Interviewer: The target is primosomal replication protein N from a Burkholderiales bacterium: MNRMSMSGKLIGADALRHTPAGVPLVNRRLRHVSDQMEAGVARRVECEIEVIALADQAMRLSTVADGESVRLSGFLANRSRASSHIVLHVNAIDTE

The starting binder is a nanobody, numbered sequentially along its chain: QVQLVESGGGLVQAGGSLRLSCAASGSFLSILVMGWYRQAPGKQREVVATSFGRNVAYYADSVKGRFTISRDNDKNTVDLQMNNLKPEDTADYYCRAVVRSWSGTSLGYWGQGTQVTVSS

Here is the predicted structure of the unmutated complex.
């Protein structure tokens, strides 16, 4: 099982790009803030994750301006085989 | 600030055509995306068509083959050619643009809307 969902504000908008094969592609970052309960203690959590979307999801993600709220779902993977930097690969977008 | 000005709405009989136009003006570095949304009474606003530039466009399934979006980067305009209109295309049509500001962030803007009514 590799499935993640996270709400936050999208930042780092850029123009839609394409892979060499012509598939639409966009990279952005999702900034998350929440209050969590961990081991009986409330804490504020702030984090930011790189997100990537392809094809129809890239087109949809590109229409979201910086600072707008979304819920993104997908799977996690390393940016590359040589990197431990984690990227969320988006397969679902909820703008509510 | 950025302003979007829509034009071209109106009343048309089924099977007819309309062309909507939207012009973006104001202070921005570039336009990332321009598109058209619509909202019928009692329904949620939905995407109709989006232009990403470089002749790359998205169309909702309900309008594919009938509507064509086109963008003029020199004039900062986006047009929606609507052919073979049906009563179910009746809605308020809204222009949206996502621009890159001079600070490097992006900002989203909506037009005021233009009404399209398709009579049977």
């Amino acid at each position: 099982m590799n499935r993640m969902s996270m709400s936050g504000k999208l930042i780092g908008a850029d123009a839609l790009r394409h892979t060499p094969a012509g598939v639409p592609l966009v990279n952005r970052r999702l900034r998350h803030v929440s209050d969590q309960m961990e081991a009986g203690v409330a804490r504020r959590v702030e984090c930011e994750i790189e997100v990537i979307a392809l094809a129809d999801q890239a087109m949809r993600l590109s229409t979201v301006a910086d600072g707008e709220s979304v819920r993104l779902s997908g799977f996690l993977a390393n940016r590359s085989r040589a990197s431990s930097h984690i990227v969320l690969h988006v397969n679902a977008i909820d703008t509510e | 600030q950025v302003q979007l000005v829509e034009s071209g709405g109106g009343l048309v009989q089924a099977g007819g055509s309309l062309r909507l136009s939207c012009a973006a003006s104001g202070s921005f570095l570039s336009i990332l995306v321009m598109g058209w949304y619509r909202q019928a009474p009692g329904k949620q606003r939905e995407v109709v068509a989006t232009s990403f530039g470089r002749n790359v466009a998205y169309y909702a399934d309900s309008v594919k083959g009938r509507f064509t979006i086109s963008r003029d980067n020199d004039k900062n305009t986006v047009d929606l050619q609507m052919n073979n209109l049906k009563p179910e295309d009746t809605a308020d049509y809204y222009c949206r643009a996502v621009v890159r500001s001079w600070s490097g962030t992006s900002l989203g803007y909506w037009g005021q809307g233009t009404q399209v009514t398709v009579s049977s």

Where do they meet?

Designer: Mainly at the target's Ala13 to Leu16 loop and the helix and loop from Met59 to Asp66. The binder's Leu32 in CDR1, Phe52 in CDR2 and Val98 in CDR3 supply packing. Also in CDR3, Arg96 and Arg100 form salt bridges with target Glu68 and Asp14 respectively, and Ser106 hydrogen bonds to target Asp66. Nothing here is measured; structures and outcomes alike are computed predictions.

Interviewer: Is T105Y/S106K a stronger binder, a weaker one, or no different?

Designer: Far weaker, by prediction. In CDR3, Thr105 grazes target Asp66, while Ser106 bonds to it through both backbone and hydroxyl. The variant has no reliable pose. Lysine might complement an aspartate, but perhaps it lacks room here.

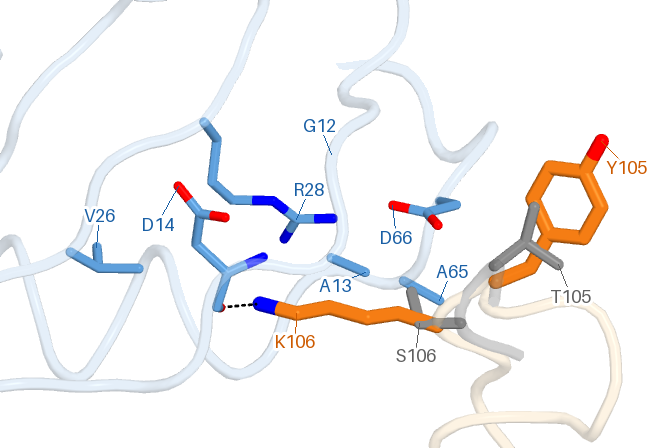
T105Y/S106K, with old side chains gray, new ones orange, and target residues, including Ala13 and Asp66, blue. The close-ups each come from a single predicted structure, whose polar contacts are dashed; the text goes by what most predictions agree on, which may be fewer bonds.

Interviewer: Would V56Y/S106Y raise or lower binding relative to the incumbent, our best design so far?

Designer: Lower it sharply, the model predicts. Val56 in CDR2 brushes target Leu16, His18 and Met59. With tyrosines replacing it and the serine at target Asp66, no convincing complex forms. Either ring could crowd the interface.

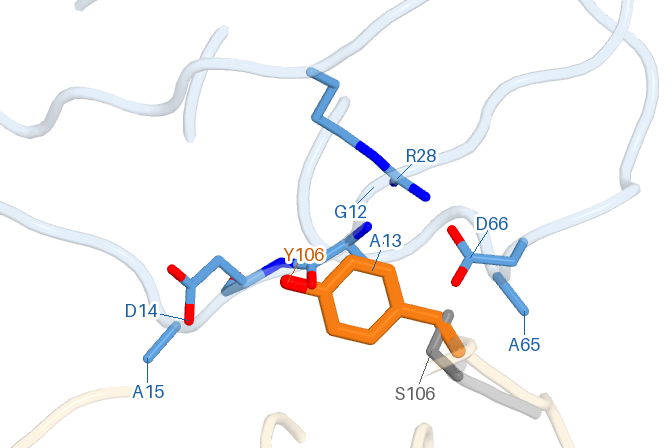
S106Y overlaid on the earlier pose, near target Ala13 and Asp66.

Interviewer: Does T105K/S106N make a weaker binder?

Designer: Yes, predicted binding is much weaker, and the placement is uncertain. Asparagine can hydrogen bond, but may not reproduce serine's close fit to target Asp66. The neighbouring lysine could also be responsible.

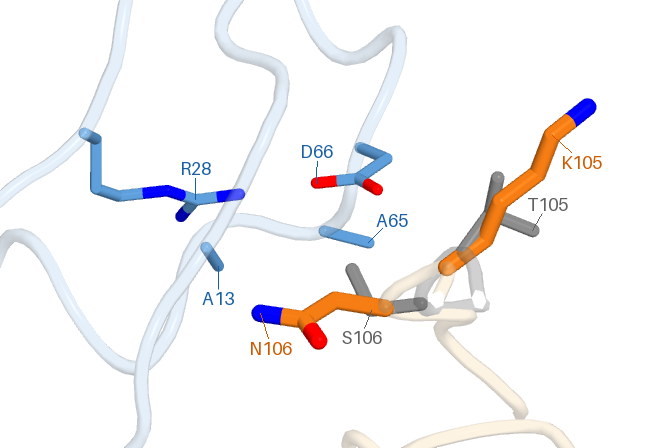
T105K/S106N beside target Ala65 and Asp66.

Interviewer: True or false: R100S/S106G changes binding very little.

Designer: False; computed binding deteriorates greatly, leaving no dependable pose. Arg100 reaches target Asp14 and the backbone of Ala13, whereas serine is short and uncharged. Glycine also removes the hydroxyl at 106, so either loss could matter.

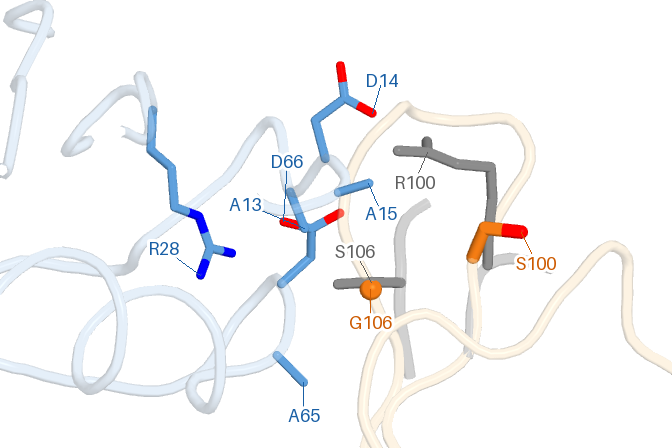
R100S/S106G overlaid on the earlier pose, near target Asp14 and Asp66.

Interviewer: Where does T50S/S106A belong: stronger, weaker or unchanged?

Designer: Weaker, in the prediction. Position 50 in CDR2 only skims target Thr63 with either residue. Ala106 holds target Asp66 through backbone hydrogen bonds but lacks the hydroxyl. That loss may outweigh new packing by binder Val33 on target Thr63 and binder Tyr58 on target Arg60.

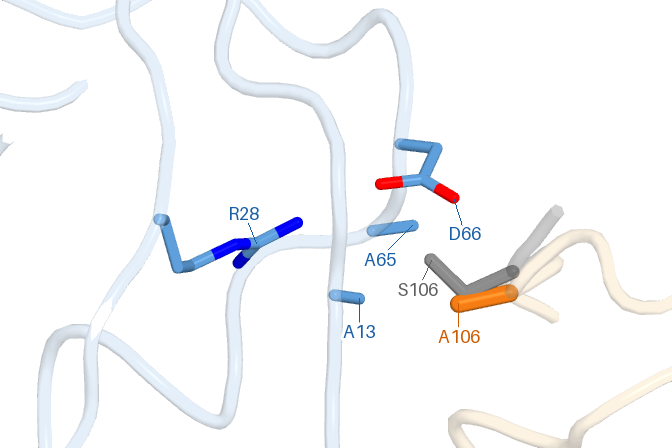
S106A beside target Ala65 and Asp66.

Interviewer: Should V33A/S106Y raise or lower binding?

Designer: The expectation is a steep fall. Val33 in CDR1 lightly touches target Ser62 and Thr63, and the variant cannot be placed confidently. Tyrosine at 106 has now fared badly with different partners, suggesting that bulk is unwelcome beside target Asp66.

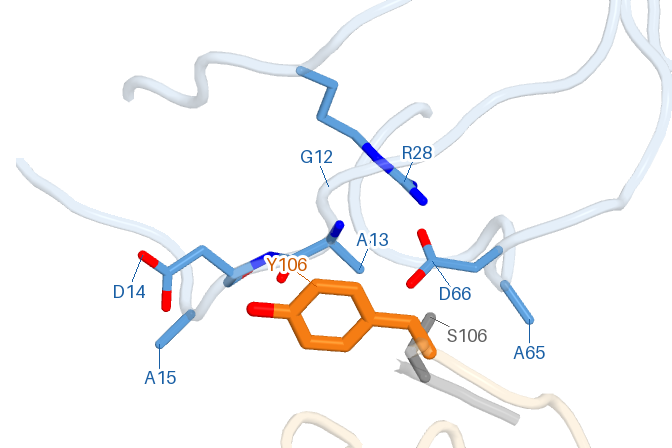
S106Y superimposed on the earlier pose, with target Asp14 and Asp66.

Interviewer: Does S106G/L107M weaken the binder?

Designer: No, it is predicted to bind more strongly, and becomes the incumbent. Gly106 uses its backbone to hydrogen bond with the backbone and side chain of target Asp66, and binder Thr105 now packs against that aspartate. Met107 in CDR3, like the leucine, hardly meets target Ala65. Serine's hydroxyl is evidently dispensable. Glycine may let the loop settle where alanine cannot, though methionine could share the credit.

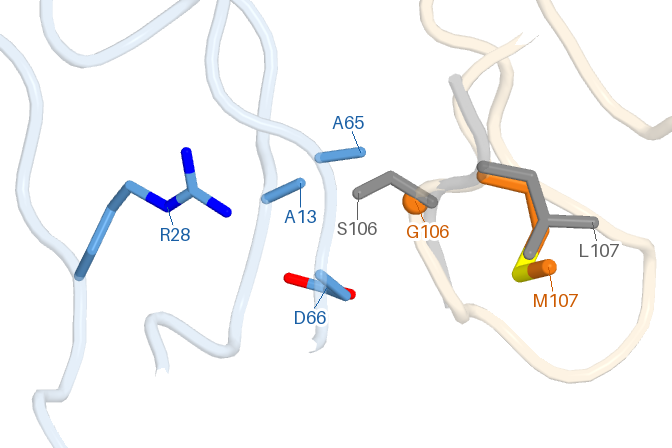
S106G/L107M beside target Ala65 and Asp66.

Interviewer: True or false: adding V33N/G104H makes little difference.

Designer: False; modelled binding improves, and both substitutions carry forward. Where valine made glancing contact, Asn33 hydrogen bonds to the backbone of target Ser62 and rests against Thr63. That threonine also gains a hydrogen bond from the binder's framework Tyr37 and packing from its Thr50. Position 104 in CDR3 makes no lasting contact before or after, so an amide suiting this polar patch is the likelier, though unproven, explanation.

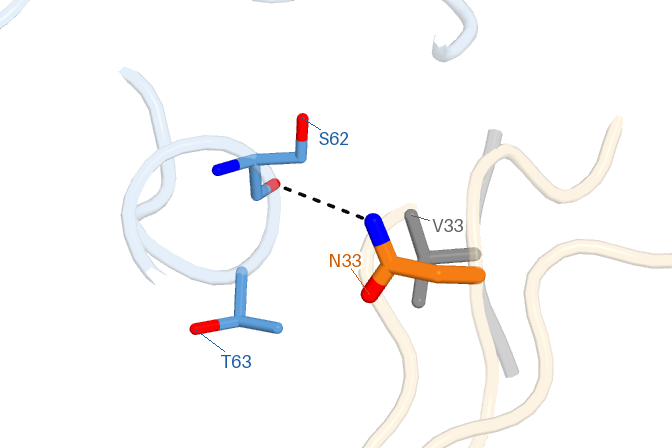
V33N beside target Ser62 and Thr63.

Interviewer: How would you sort F52D/V56A: stronger, weaker or the same?

Designer: Far weaker, as computed. Phe52 spans target Leu16, Met59, Ser62 and Thr63, while aspartate keeps only Leu16. Ala56 now packs against target Pro24 and Met59, and binder Asn33 trades its bond to the backbone of target Ser62 for other contacts with that residue. Replacing a ring with a charge on this partly hydrophobic surface is probably the main cost.

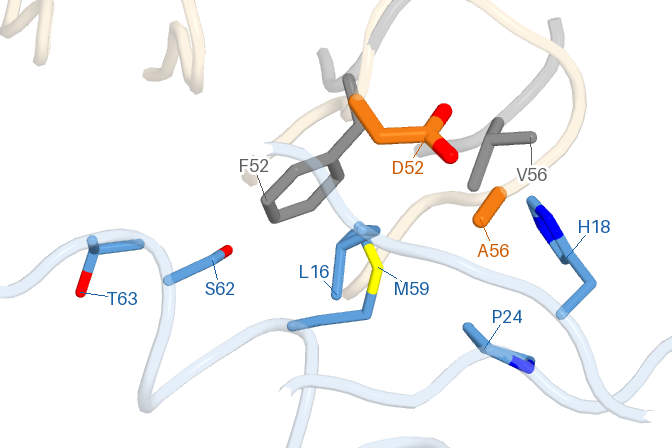
F52D/V56A among target Leu16, Pro24, Met59 and Ser62.

Interviewer: Would L32G/R100T move binding up or down?

Designer: Down a long way, the prediction says, with no trustworthy pose. In the incumbent, Leu32 lies along target Ala13, Asp14 and Ala15, and Arg100 bonds to the same loop. Shortening both plausibly removes packing and charge pairing together.

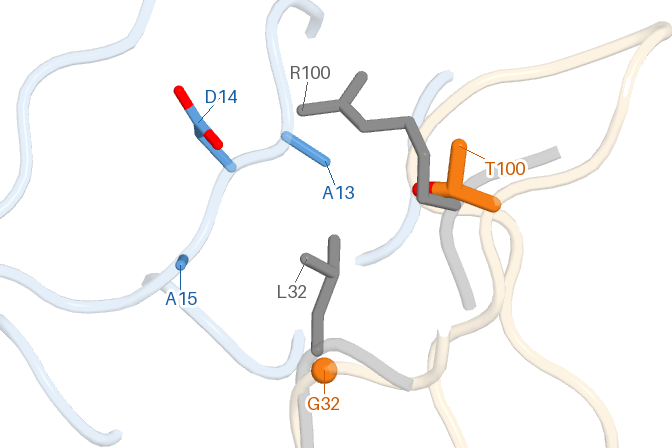
L32G/R100T overlaid on the earlier pose, near target Ala13, Asp14 and Ala15.

Interviewer: Is F52Y/V98L a weaker binder?

Designer: Yes, much weaker in the model, which finds no clear docking. Tyrosine adds a hydroxyl to the ring lying against target Leu16 and Met59, and leucine enlarges the valine against target Thr63 and Ala65. These are conservative substitutions, so at least one site may be a tight fit.

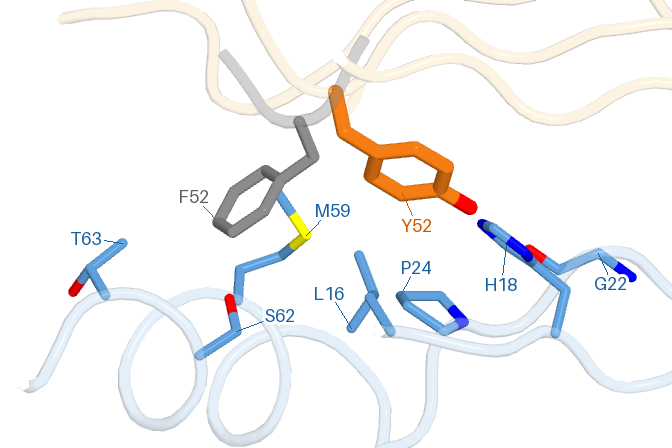
F52Y among target Leu16, Met59, Ser62 and Thr63.

Interviewer: True or false: L32H/M107Y leaves binding about the same.

Designer: False; predicted binding drops sharply. His32 keeps leucine's packing partners and adds a hydrogen bond to the backbone of target Ala15. Tyr107 packs against target Asp66, which also gains a bond from binder Thr105. But binder Arg100 loses its salt bridge to target Asp14, which may be worth more than those additions.

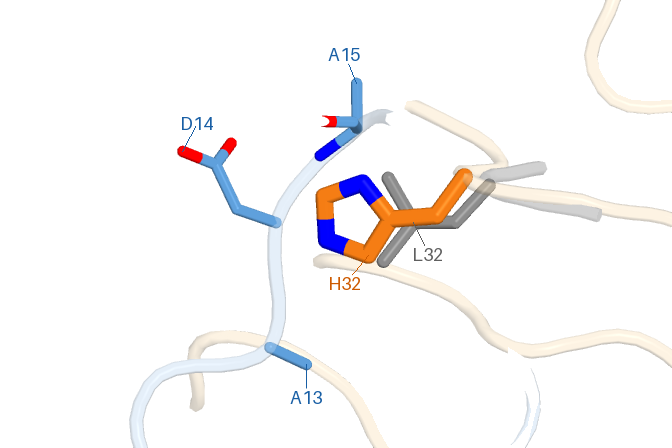
L32H beside target Ala13, Asp14 and Ala15.

Interviewer: Stronger, weaker or unchanged for Y58V/G106P?

Designer: Expected to be far weaker, without a settled pose. Tyr58 in CDR2 covers target Asp56, Met59 and Arg60, a spread that valine is unlikely to match. Proline at 106 stiffens the loop and has no backbone NH to offer target Asp66. Either could explain the result.

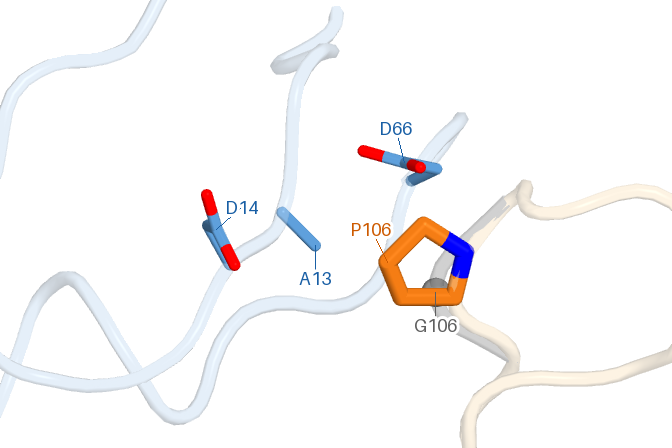
G106P overlaid on the earlier pose, near target Ala13 and Asp66.

Interviewer: Is V56L/G106Y likely to raise binding or lower it?

Designer: Lower it greatly, according to the model. Leucine enlarges a residue with only marginal contacts, while tyrosine replaces the glycine bonded to target Asp66. No reliable complex emerges, consistent with crowding at 106.

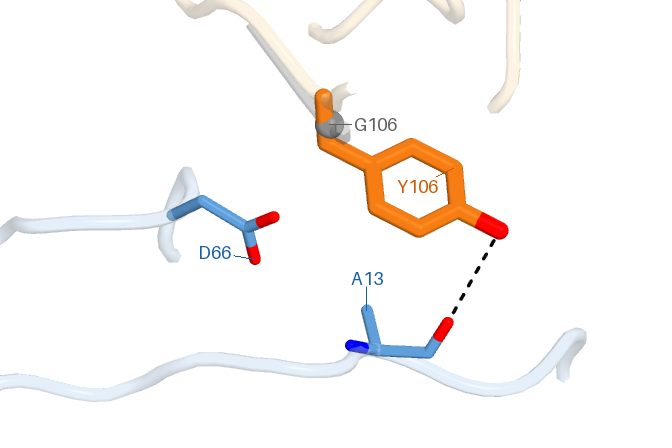
G106Y beside target Ala13 and Asp66.

Interviewer: Does F52S/G106L weaken binding?

Designer: Yes, severely in the prediction, and the binder's position is unresolved. Serine offers little of phenylalanine's surface to target Leu16 and Met59, and leucine may obstruct the backbone's approach to target Asp66.

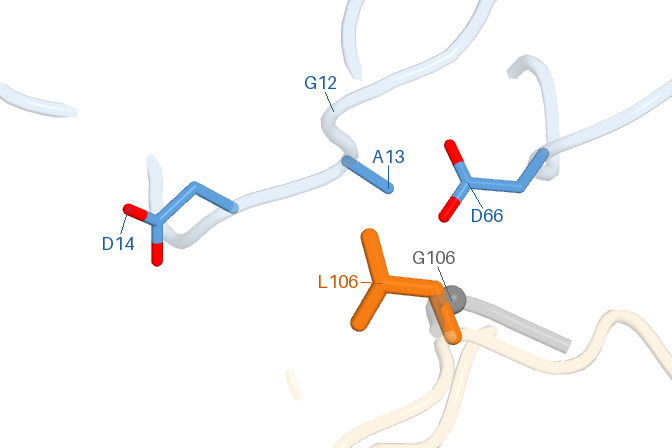
G106L overlaid on the earlier pose, near target Ala13 and Asp66.

Interviewer: True or false: L32R/Y58S has little effect.

Designer: False; computed binding is far poorer, with no credible pose. Arginine might seem suited to target Asp14, but it replaces leucine's nonpolar packing along that loop. Serine meanwhile removes the ring that lay on the target helix, so the causes cannot be separated.

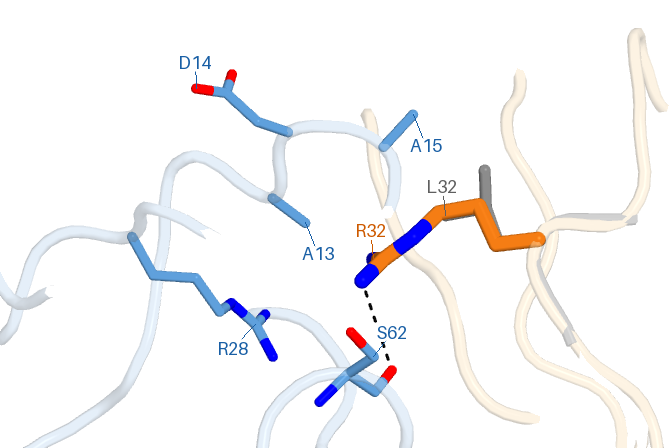
L32R near target Ala13, Asp14, Ala15 and Arg28.

Interviewer: Which is L32K/R100Q: stronger, weaker or no different?

Designer: Much weaker, by prediction, and its docking is uncertain. Glutamine cannot form arginine's salt bridge with target Asp14. Supplying a positive charge at 32 instead, at the expense of leucine, apparently does not compensate.

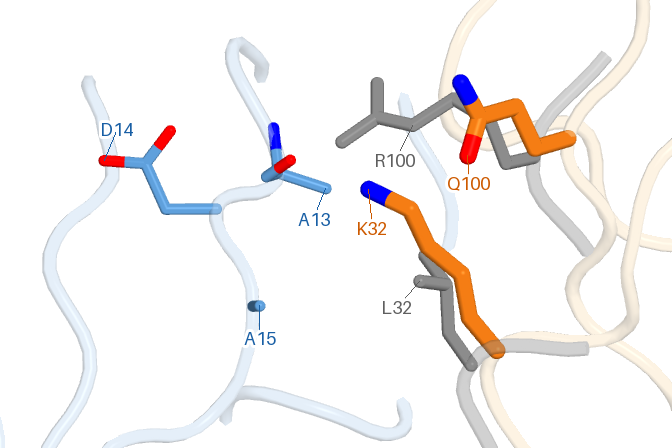
L32K/R100Q beside target Ala13, Asp14 and Ala15.

Interviewer: Against the incumbent, would N33G/V98K raise or lower binding?

Designer: Lower it steeply, as modelled, leaving no firm placement. Glycine deletes the amide that bonds to target Ser62. Lysine puts a long, charged chain where valine fits against target Thr63 and Ala65, possibly burying that charge despite the acidic residues nearby.

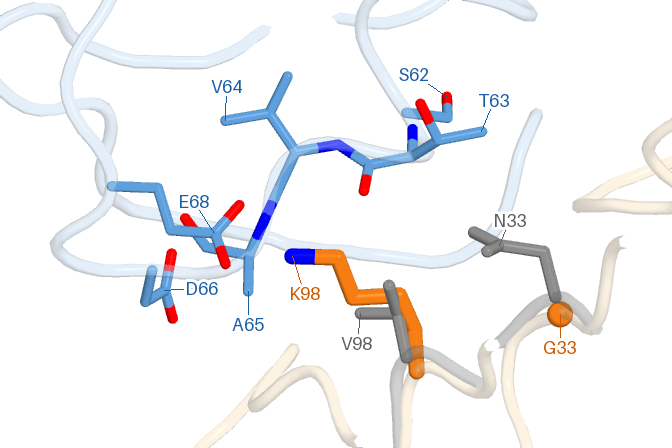
N33G/V98K overlaid on the earlier pose, near target Ser62, Thr63 and Ala65.

Interviewer: Does R96W/R100I give a weaker binder?

Designer: Yes, predicted to be far weaker, with no dependable complex. Arg96 engages target Glu68 and the Thr63 backbone, much as Arg100 engages target Asp14 and the Ala13 backbone. Hydrophobic replacements can form neither salt bridge, which probably explains the loss.

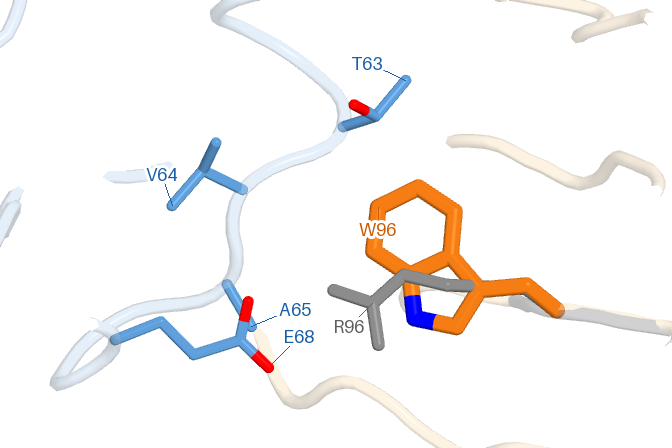
R96W overlaid on the earlier pose, near target Thr63 and Glu68.

Interviewer: Which design is best overall?

Designer: The one carrying V33N/G104H/S106G/L107M, which has a confidently modelled interface and is predicted to bind far better than the start: QVQLVESGGGLVQAGGSLRLSCAASGSFLSILNMGWYRQAPGKQREVVATSFGRNVAYYADSVKGRFTISRDNDKNTVDLQMNNLKPEDTADYYCRAVVRSWSHTGMGYWGQGTQVTVSS

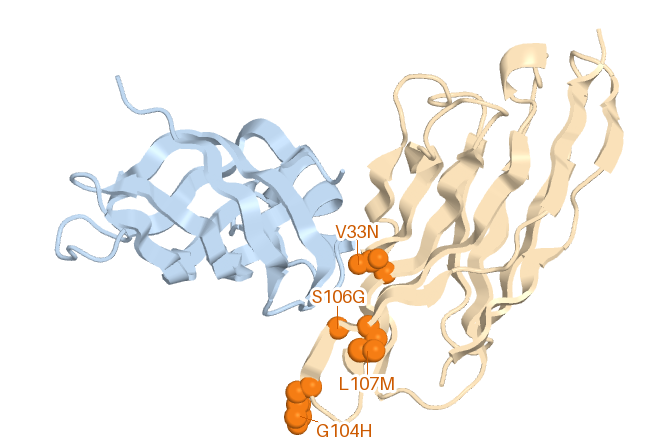
The final complex, with the target pale blue, the binder pale orange, and side chains that differ from the start as orange spheres.

Interviewer: What does this target want from a binder?

Designer: The predictions favor arginines at binder positions 96 and 100 to pair with target Glu68 and Asp14. They favor fitted packing from Leu32 on the target's Ala13 to Ala15 loop, Phe52 and Tyr58 along its helix, and a compact Val98 by its Ala65. The target's Ser62 and Thr63 appear to suit polar partners such as binder Asn33 and Tyr37, and its Asp66 suits a close backbone approach, with glycine at binder position 106.

They disfavor large residues or proline at 106, shrinking the aromatics, putting charges in place of nonpolar packing, and gaining contacts at the cost of a salt bridge. Because the substitutions come in pairs, each preference at a single position remains an inference.